Designing a minibinder for a Terriglobia response regulator receiver protein

How does a small helical protein grip a surface that is part grease and part charge? This site, on a response regulator receiver protein from Terriglobia, combines helices and a loop, with leucines lying among aspartates, an arginine and a lysine. Covering nonpolar groups is usually favorable, but covering a charge is costly unless it finds a partner.

Target sequence: MLEKSDAGKTLILLVEDNPADVGLFRLALKDAELDCDLTVLEDGAAALSLIRHSDTGAGARIPDLAVLDLNLPKNGGLEVLEAIRANSAFANMRVAILSSSSSPRERARIEEFGVDRFITKPLDLDGFLGIGSVLKDLLREGSGQSASAL

Starting binder, 72 residues: QRRERRIYRMLFKKMLRRFYKAMPKGSGPERREIRSAFRNFLRNFLKFSDEEDLEELLEVIKEVRAEAKAAQ

All structures and binding effects here are predictions from modelled interfaces, and none is measured.

The binder initially meets the target with three helices. Helix 1 offers Y20 to target D126. Helix 2 lays L42, R43 and L46 against target L24, A20 and G23, respectively. Helix 3 runs along target R26, L27, K30 and D31, and its R65 pairs with target D31 and D126. Every mutation is in the binder and is made on the parent sequence, meaning the best design so far.

1. Problem: Summarise the binding consequence of the Y20→A, L54→F, E55→W and L58→F mutant. Solution: Reduced binding is predicted. In the parent sequence, Y20 hydrogen-bonds to target D126, while L54, E55 and L58 of helix 3 crowd around target K30, with the leucines also reaching target R26, L27 and D31. The mutant cannot be placed reliably on the target. Three large rings may overfill this stretch, or losing the tyrosine may matter, but the four changes cannot be separated. The parent sequence stays.

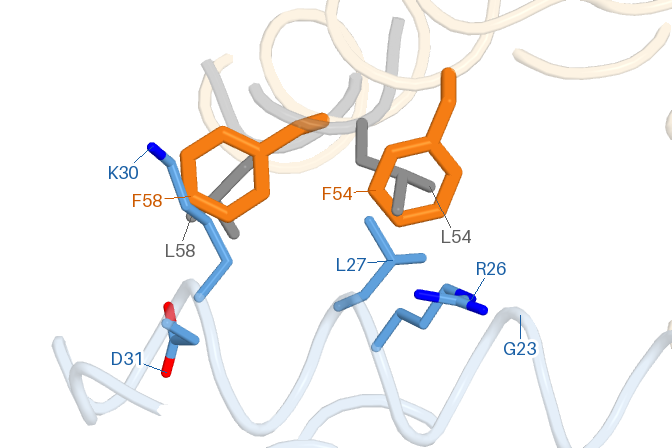
L54→F and L58→F near target R26, L27, K30 and D31, with old side chains gray, new ones orange and target residues blue. Each close-up shows one of several predicted models, with close polar atoms joined by dashes; some don't hold up in repeat predictions, and the text doesn't count them.

2. Problem: Determine whether binding rises after L58→Y. Solution: Yes, it is predicted to rise. Leucine at this helix 3 position rests against target K30 and D31. Tyrosine keeps both contacts and adds a hydrogen bond to D31, while binder I61 gains contact with target L27. A ring with a polar tip plausibly suits a spot where the lysine's hydrocarbon stem lies beside a carboxylate. This mutant becomes the parent sequence.

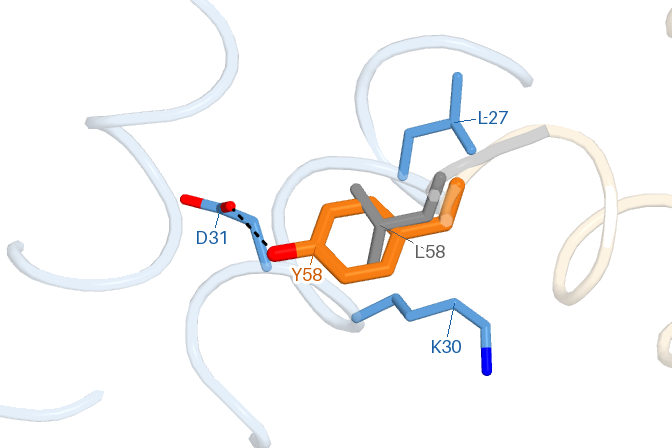
L58→Y beside target L27, K30 and D31.

3. Problem: Can I order L16→M with Y20→F without worrying about losing binding? Solution: No, predicted binding drops. Both positions lie in helix 1, where L16 only grazes target L125 and Y20 bonds to target D126. Phenylalanine lacks the hydroxyl for that bond, and methionine is more flexible than leucine. Either could contribute, but the mutant yields no dependable binding arrangement to inspect. Neither mutation is kept.

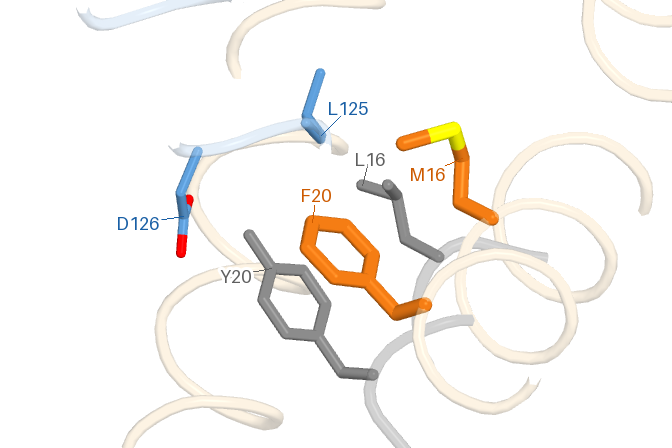
Y20→F and L16→M near target L125 and D126.

4. Problem: How would you describe the impact of R39→F on binding? Solution: Positive, according to the prediction. R39 in helix 2 forms a salt bridge with target D21, whereas phenylalanine settles against target L24, L123, D124, L125 and F128. Binder R43 takes over the D21 bridge, R35 trades contact with target L123 for a bridge to target D124, and L46 reaches target A20. Binder E51 loses its bridge to target K30, and I61 leaves target L27. A neutral side chain probably suits this largely nonpolar patch better than a charged one. F39 is carried forward.

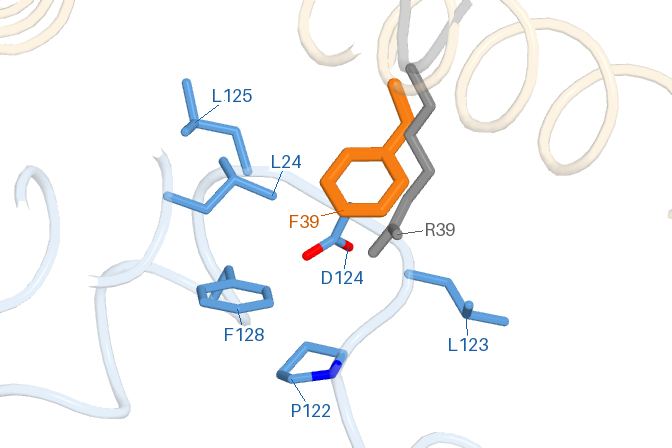
R39→F among target L24, L123, D124, L125 and F128, with the old binder laid onto the new pose.

5. Problem: What do Y20→L and Y58→H do to the binder's affinity for the target? Solution: Nothing meaningful; computed affinity holds steady. Histidine reproduces the contacts of Y58 with target L27, K30 and D31, including the hydrogen bond. Leucine at position 20 gives up the bond to target D126 and merely brushes target L125, so that bond appears dispensable in this setting. Elsewhere, binder E51 regains its bridge to target K30 and L54 loses target L27. The parent sequence is retained.

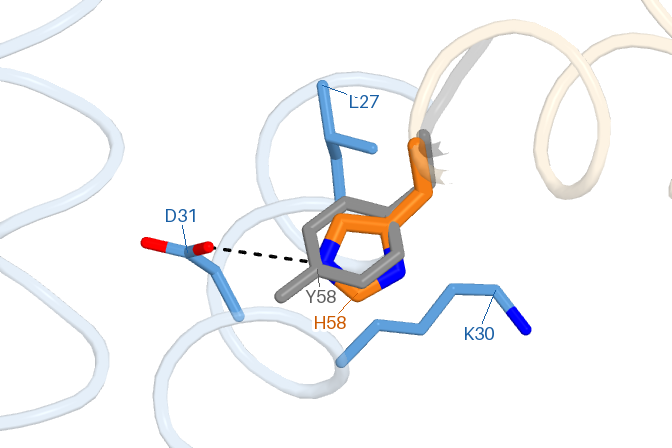
Y58→H beside target L27, K30 and D31.

6. Problem: Verdict on F39→N with E55→A? Solution: Neutral, as modelled. Asparagine replaces the broad packing of F39 with a hydrogen bond to the backbone of target L123. Alanine in helix 3 drops the salt bridge from E55 to target K30, and binder R35 loses its bridge to target D124. The contacts do not readily explain why so much can go at no apparent cost. The backbone bond may compensate, and part of the benefit of R39→F may come simply from removing arginine. F39 and E55 remain.

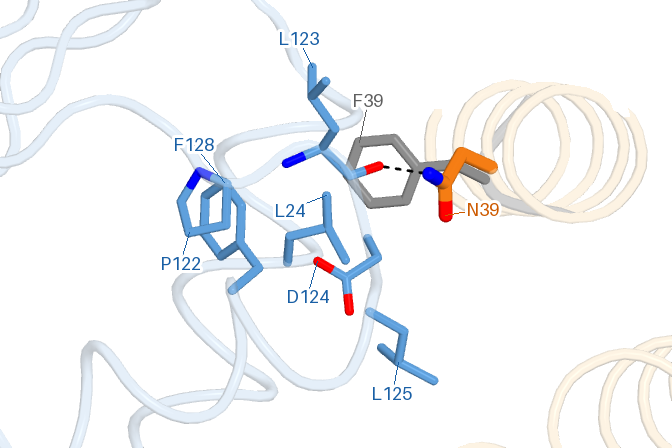
F39→N near target L24, L123, D124, L125 and F128.

7. Problem: Summarise the binding consequence of combining L16→A, Y20→V, R43→E and R65→H. Solution: Greatly reduced binding is predicted, with no trustworthy placement on the target. In the parent sequence, R43 bridges to target D21 and R65 to target D31 and D126. Glutamate would put like charges together, and histidine is shorter than arginine and mostly uncharged. Helix 1 also gets smaller side chains facing target L125 and D126. Poorly matched aspartates are a reasonable suspect, although no single mutation can be blamed. All four are discarded.

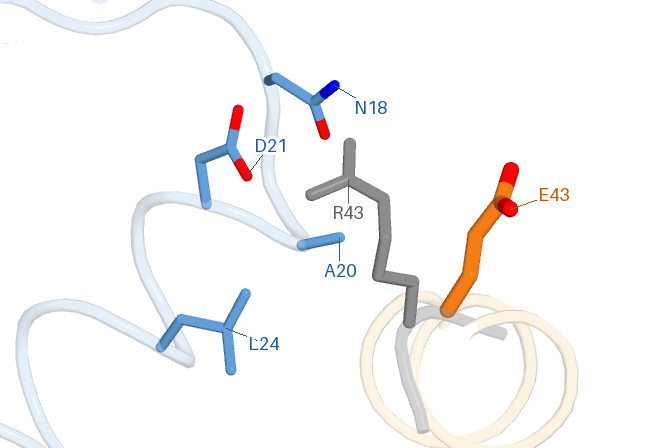
R43→E near target A20, D21 and L24, with the mutant laid onto the earlier design's pose.

8. Problem: Determine whether binding rises after L16→T and L46→K. Solution: No, the prediction falls sharply. L46 in helix 2 covers target A20, L24 and L27, all nonpolar, so lysine would bring a charge to a greasy surface. Threonine alters the light touch of L16 on target L125 and is also a poorer helix former. The model finds no convincing complex, leaving both explanations open. The parent sequence is unchanged.

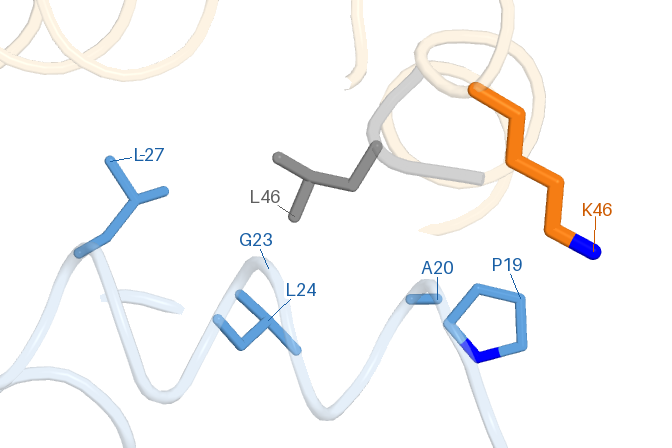
L46→K near target A20, L24 and L27, with the mutant laid onto the earlier design's pose.

9. Problem: Can I order L42→P with K47→M without worrying about losing binding? Solution: No, binding is expected to drop. L42 lies against target L24 and L125, while proline makes no lasting contact and tends to disrupt a helix. Methionine at position 47 sits more fully on target P19 and A20 than lysine does, and binder R32 gains target L123, but L46 loses target A20. Damage to the middle of helix 2 probably outweighs the gains. The mutant is set aside.

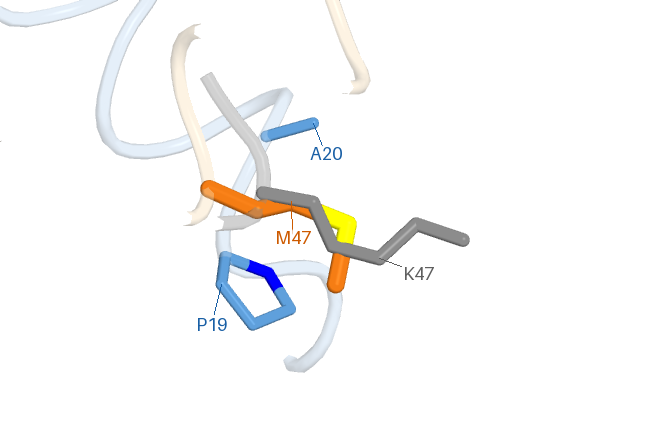
K47→M beside target P19 and A20.

10. Problem: How would you describe the impact of S36→L with Y58→W? Solution: Positive, most likely, as computed. S36 in helix 2 has no stable contact with the target, but leucine reaches target L123 in the loop. Tryptophan at position 58 gives up the hydrogen bond to target D31, keeps the packing on L27, K30 and D31, and extends to target L129. Added nonpolar coverage seems to outweigh both that bond and the lost bridge from binder R35 to target D124. The credit cannot be divided, and both mutations enter the parent sequence.

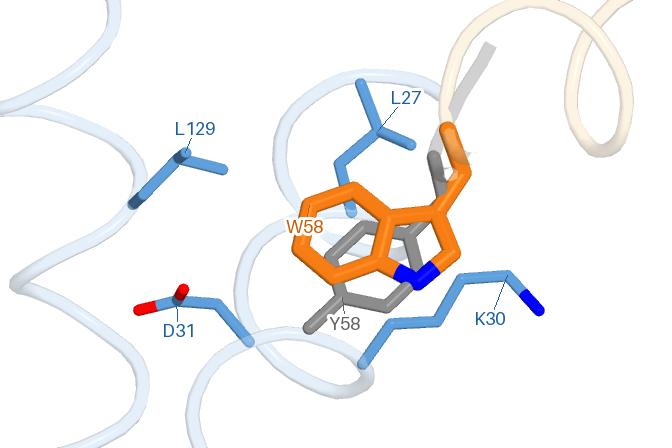
Y58→W against target L27, K30, D31 and L129.

11. Problem: What do R9→L, R31→A, R43→K and F48→K do to affinity for the target? Solution: They raise it in the model. Binder positions 9, 31 and 48 make no sustained target contact before or after. Lysine at position 43 does what arginine does, lying on target A20 and L24 and bridging to target D21. The contacts therefore do not explain the gain, which might involve the binder's own fold or its lower positive charge. All four mutations are kept.

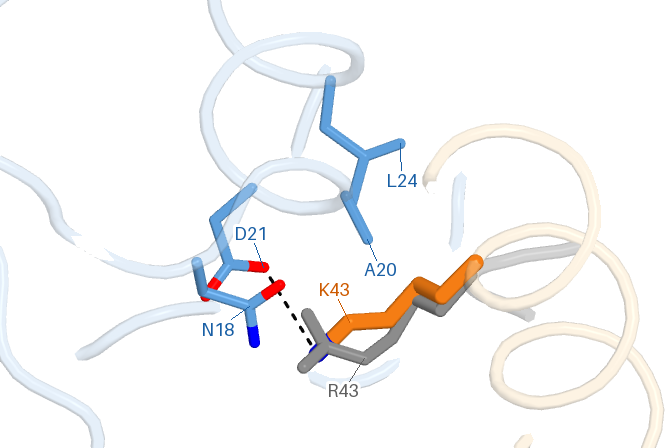
R43→K near target A20, D21 and L24.

12. Problem: Verdict on K47→Y? Solution: Neutral in the prediction. In the current parent sequence, K47 of helix 2 rests on target A20, and tyrosine rests on the neighboring P19 instead. Exchanging one small contact for another at the edge of the site apparently adds little, even with a larger side chain. K47 stays.

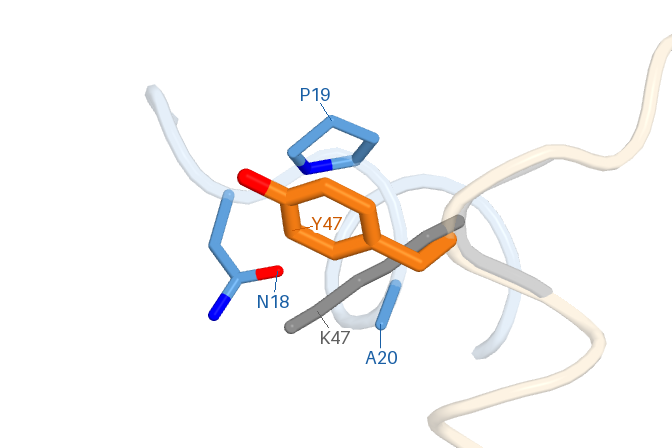
K47→Y near target P19 and A20.

13. Problem: Summarise the binding consequence of pairing K47→Y with E51→L. Solution: Predicted binding is essentially unaltered. Tyrosine again shifts from target A20 to P19. E51 in helix 3 no longer holds any steady contact in the parent sequence, whereas leucine leans on target R26, presumably on its hydrocarbon portion. That extra contact brings no clear benefit in this pairing, and neither mutation is adopted.

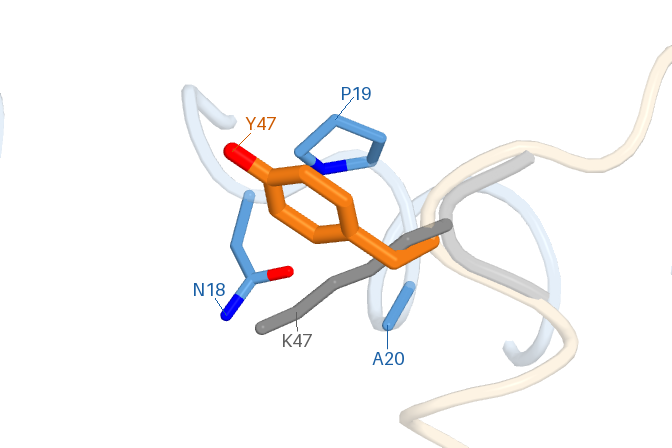
K47→Y in the double mutant, near target P19 and A20.

14. Problem: Determine whether binding rises after E51→L with L57→I. Solution: Yes, computed binding rises. L51 again supplies a contact with target R26 that glutamate lacks. Position 57, also in helix 3, has no persistent target contact as either leucine or isoleucine. Since E51→L gives no gain alongside K47→Y, the R26 contact alone is an incomplete explanation. Isoleucine may adjust packing within the binder, or tyrosine may mask a benefit in the previous mutant. L51 and I57 are carried forward together.

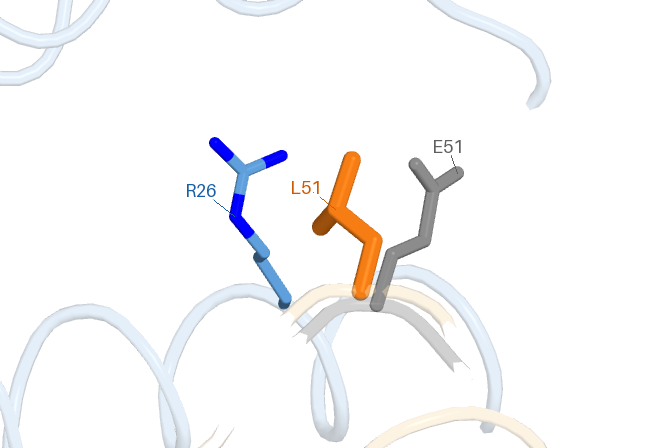
E51→L beside target R26.

15. Problem: Can I order F41→Y with D53→E without worrying about losing binding? Solution: Yes, the model suggests binding should improve. Neither position 41 in helix 2 nor position 53 in helix 3 steadily touches the target in either design, so the interface offers no explanation. Glutamate generally favors helices more than aspartate does, which makes an indirect effect conceivable. Both mutations join the parent sequence.

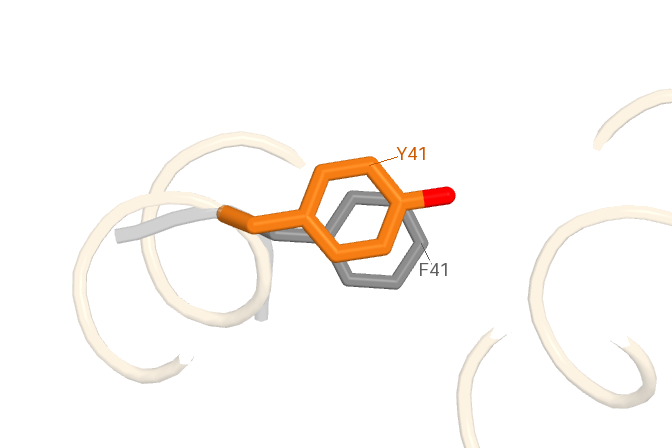
F41→Y, with no target residue close enough to be drawn.

16. Problem: How would you describe the impact of L42→A with R65→H? Solution: Strongly negative, by prediction. L42 packs against target L125, while R65 bridges target D31 and D126 and lies on target L129. Alanine would leave a gap, and histidine is unlikely to span both aspartates. The mutant has no reliable docked structure. Each position also changes in an earlier unfavorable mutant, which suggests that both matter without isolating either. The parent sequence stands.

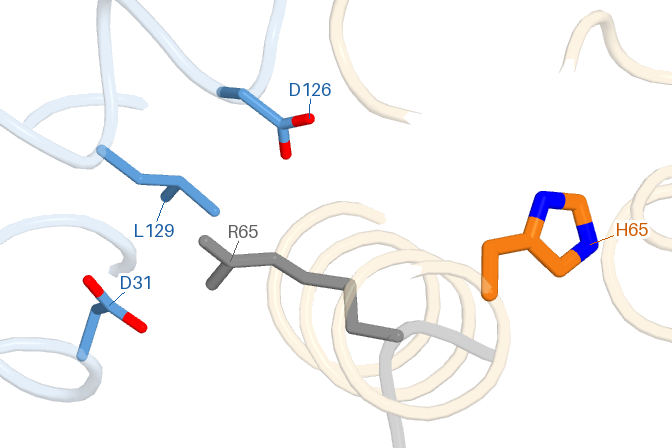
R65→H near target D31, D126 and L129, with the mutant laid onto the earlier design's pose.

17. Problem: What do F38→I, F39→R, L46→I and L51→W do to affinity for the target? Solution: They lower predicted affinity steeply, and no credible complex emerges. In the parent sequence, F38 touches target L125, F39 covers the patch around target L24 and F128, L46 sits on target A20 and L24, and L51 meets target R26. Restoring arginine reverses the favorable R39→F mutation, making it a natural suspect. The two branched isoleucines and the bulky tryptophan may also disturb the fit. None is kept.

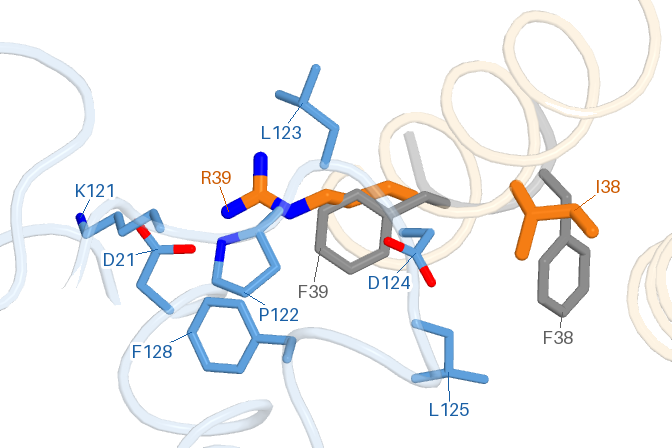
F39→R and F38→I near target D21, L24, L123, L125 and F128.

The best design overall is the parent sequence established by mutant 15. Its modelled interface is confident, and its predicted binding is far better than that of the starting binder.

Final sequence: QRRERRIYLMLFKKMLRRFYKAMPKGSGPEAREIRLAFFNYLKNFLKKSDLEELEEIWEVIKEVRAEAKAAQ

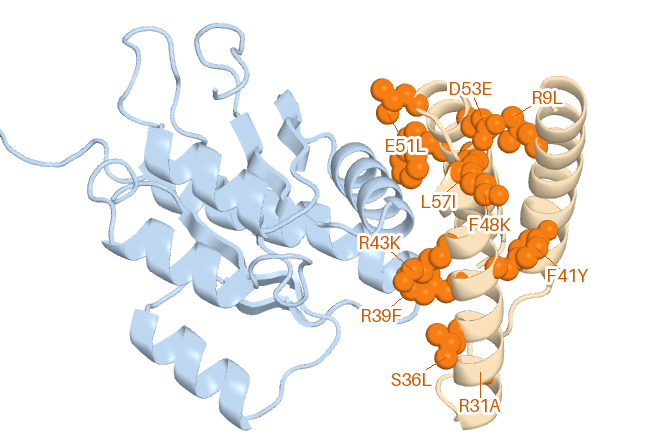
The final complex, with the target pale blue, the binder pale orange and side chains that differ from the start shown as orange spheres.

What does this target want from a binder? The predictions favor a largely nonpolar face on helix 2, with L36 on target L123, F38 and L42 on target L125, and L46 on target A20 and L24. Position 39 does better with phenylalanine than with arginine, and asparagine is tolerated in one double mutant. On helix 3, they favor a large aromatic side chain at position 58, with tryptophan reaching from target L27 to L129. Binder L51, L54 and I61 complete the packing, although the separate value of each is unknown.

Around this core, the favored designs give target aspartates positive partners: lysine or arginine at binder position 43 for D21, and R65 for D31 and D126. The bond from binder Y20 to target D126 and the bridge from binder E55 to target K30 persist, but each can be lost in a mutant that scores about the same. Position 47 offers no evident gain from tyrosine.

The predictions argue against arginine at binder position 39 and, less certainly because these changes come in combinations, against lysine at 46, glutamate at 43, proline or alanine at 42, histidine at 65 and replacing L16.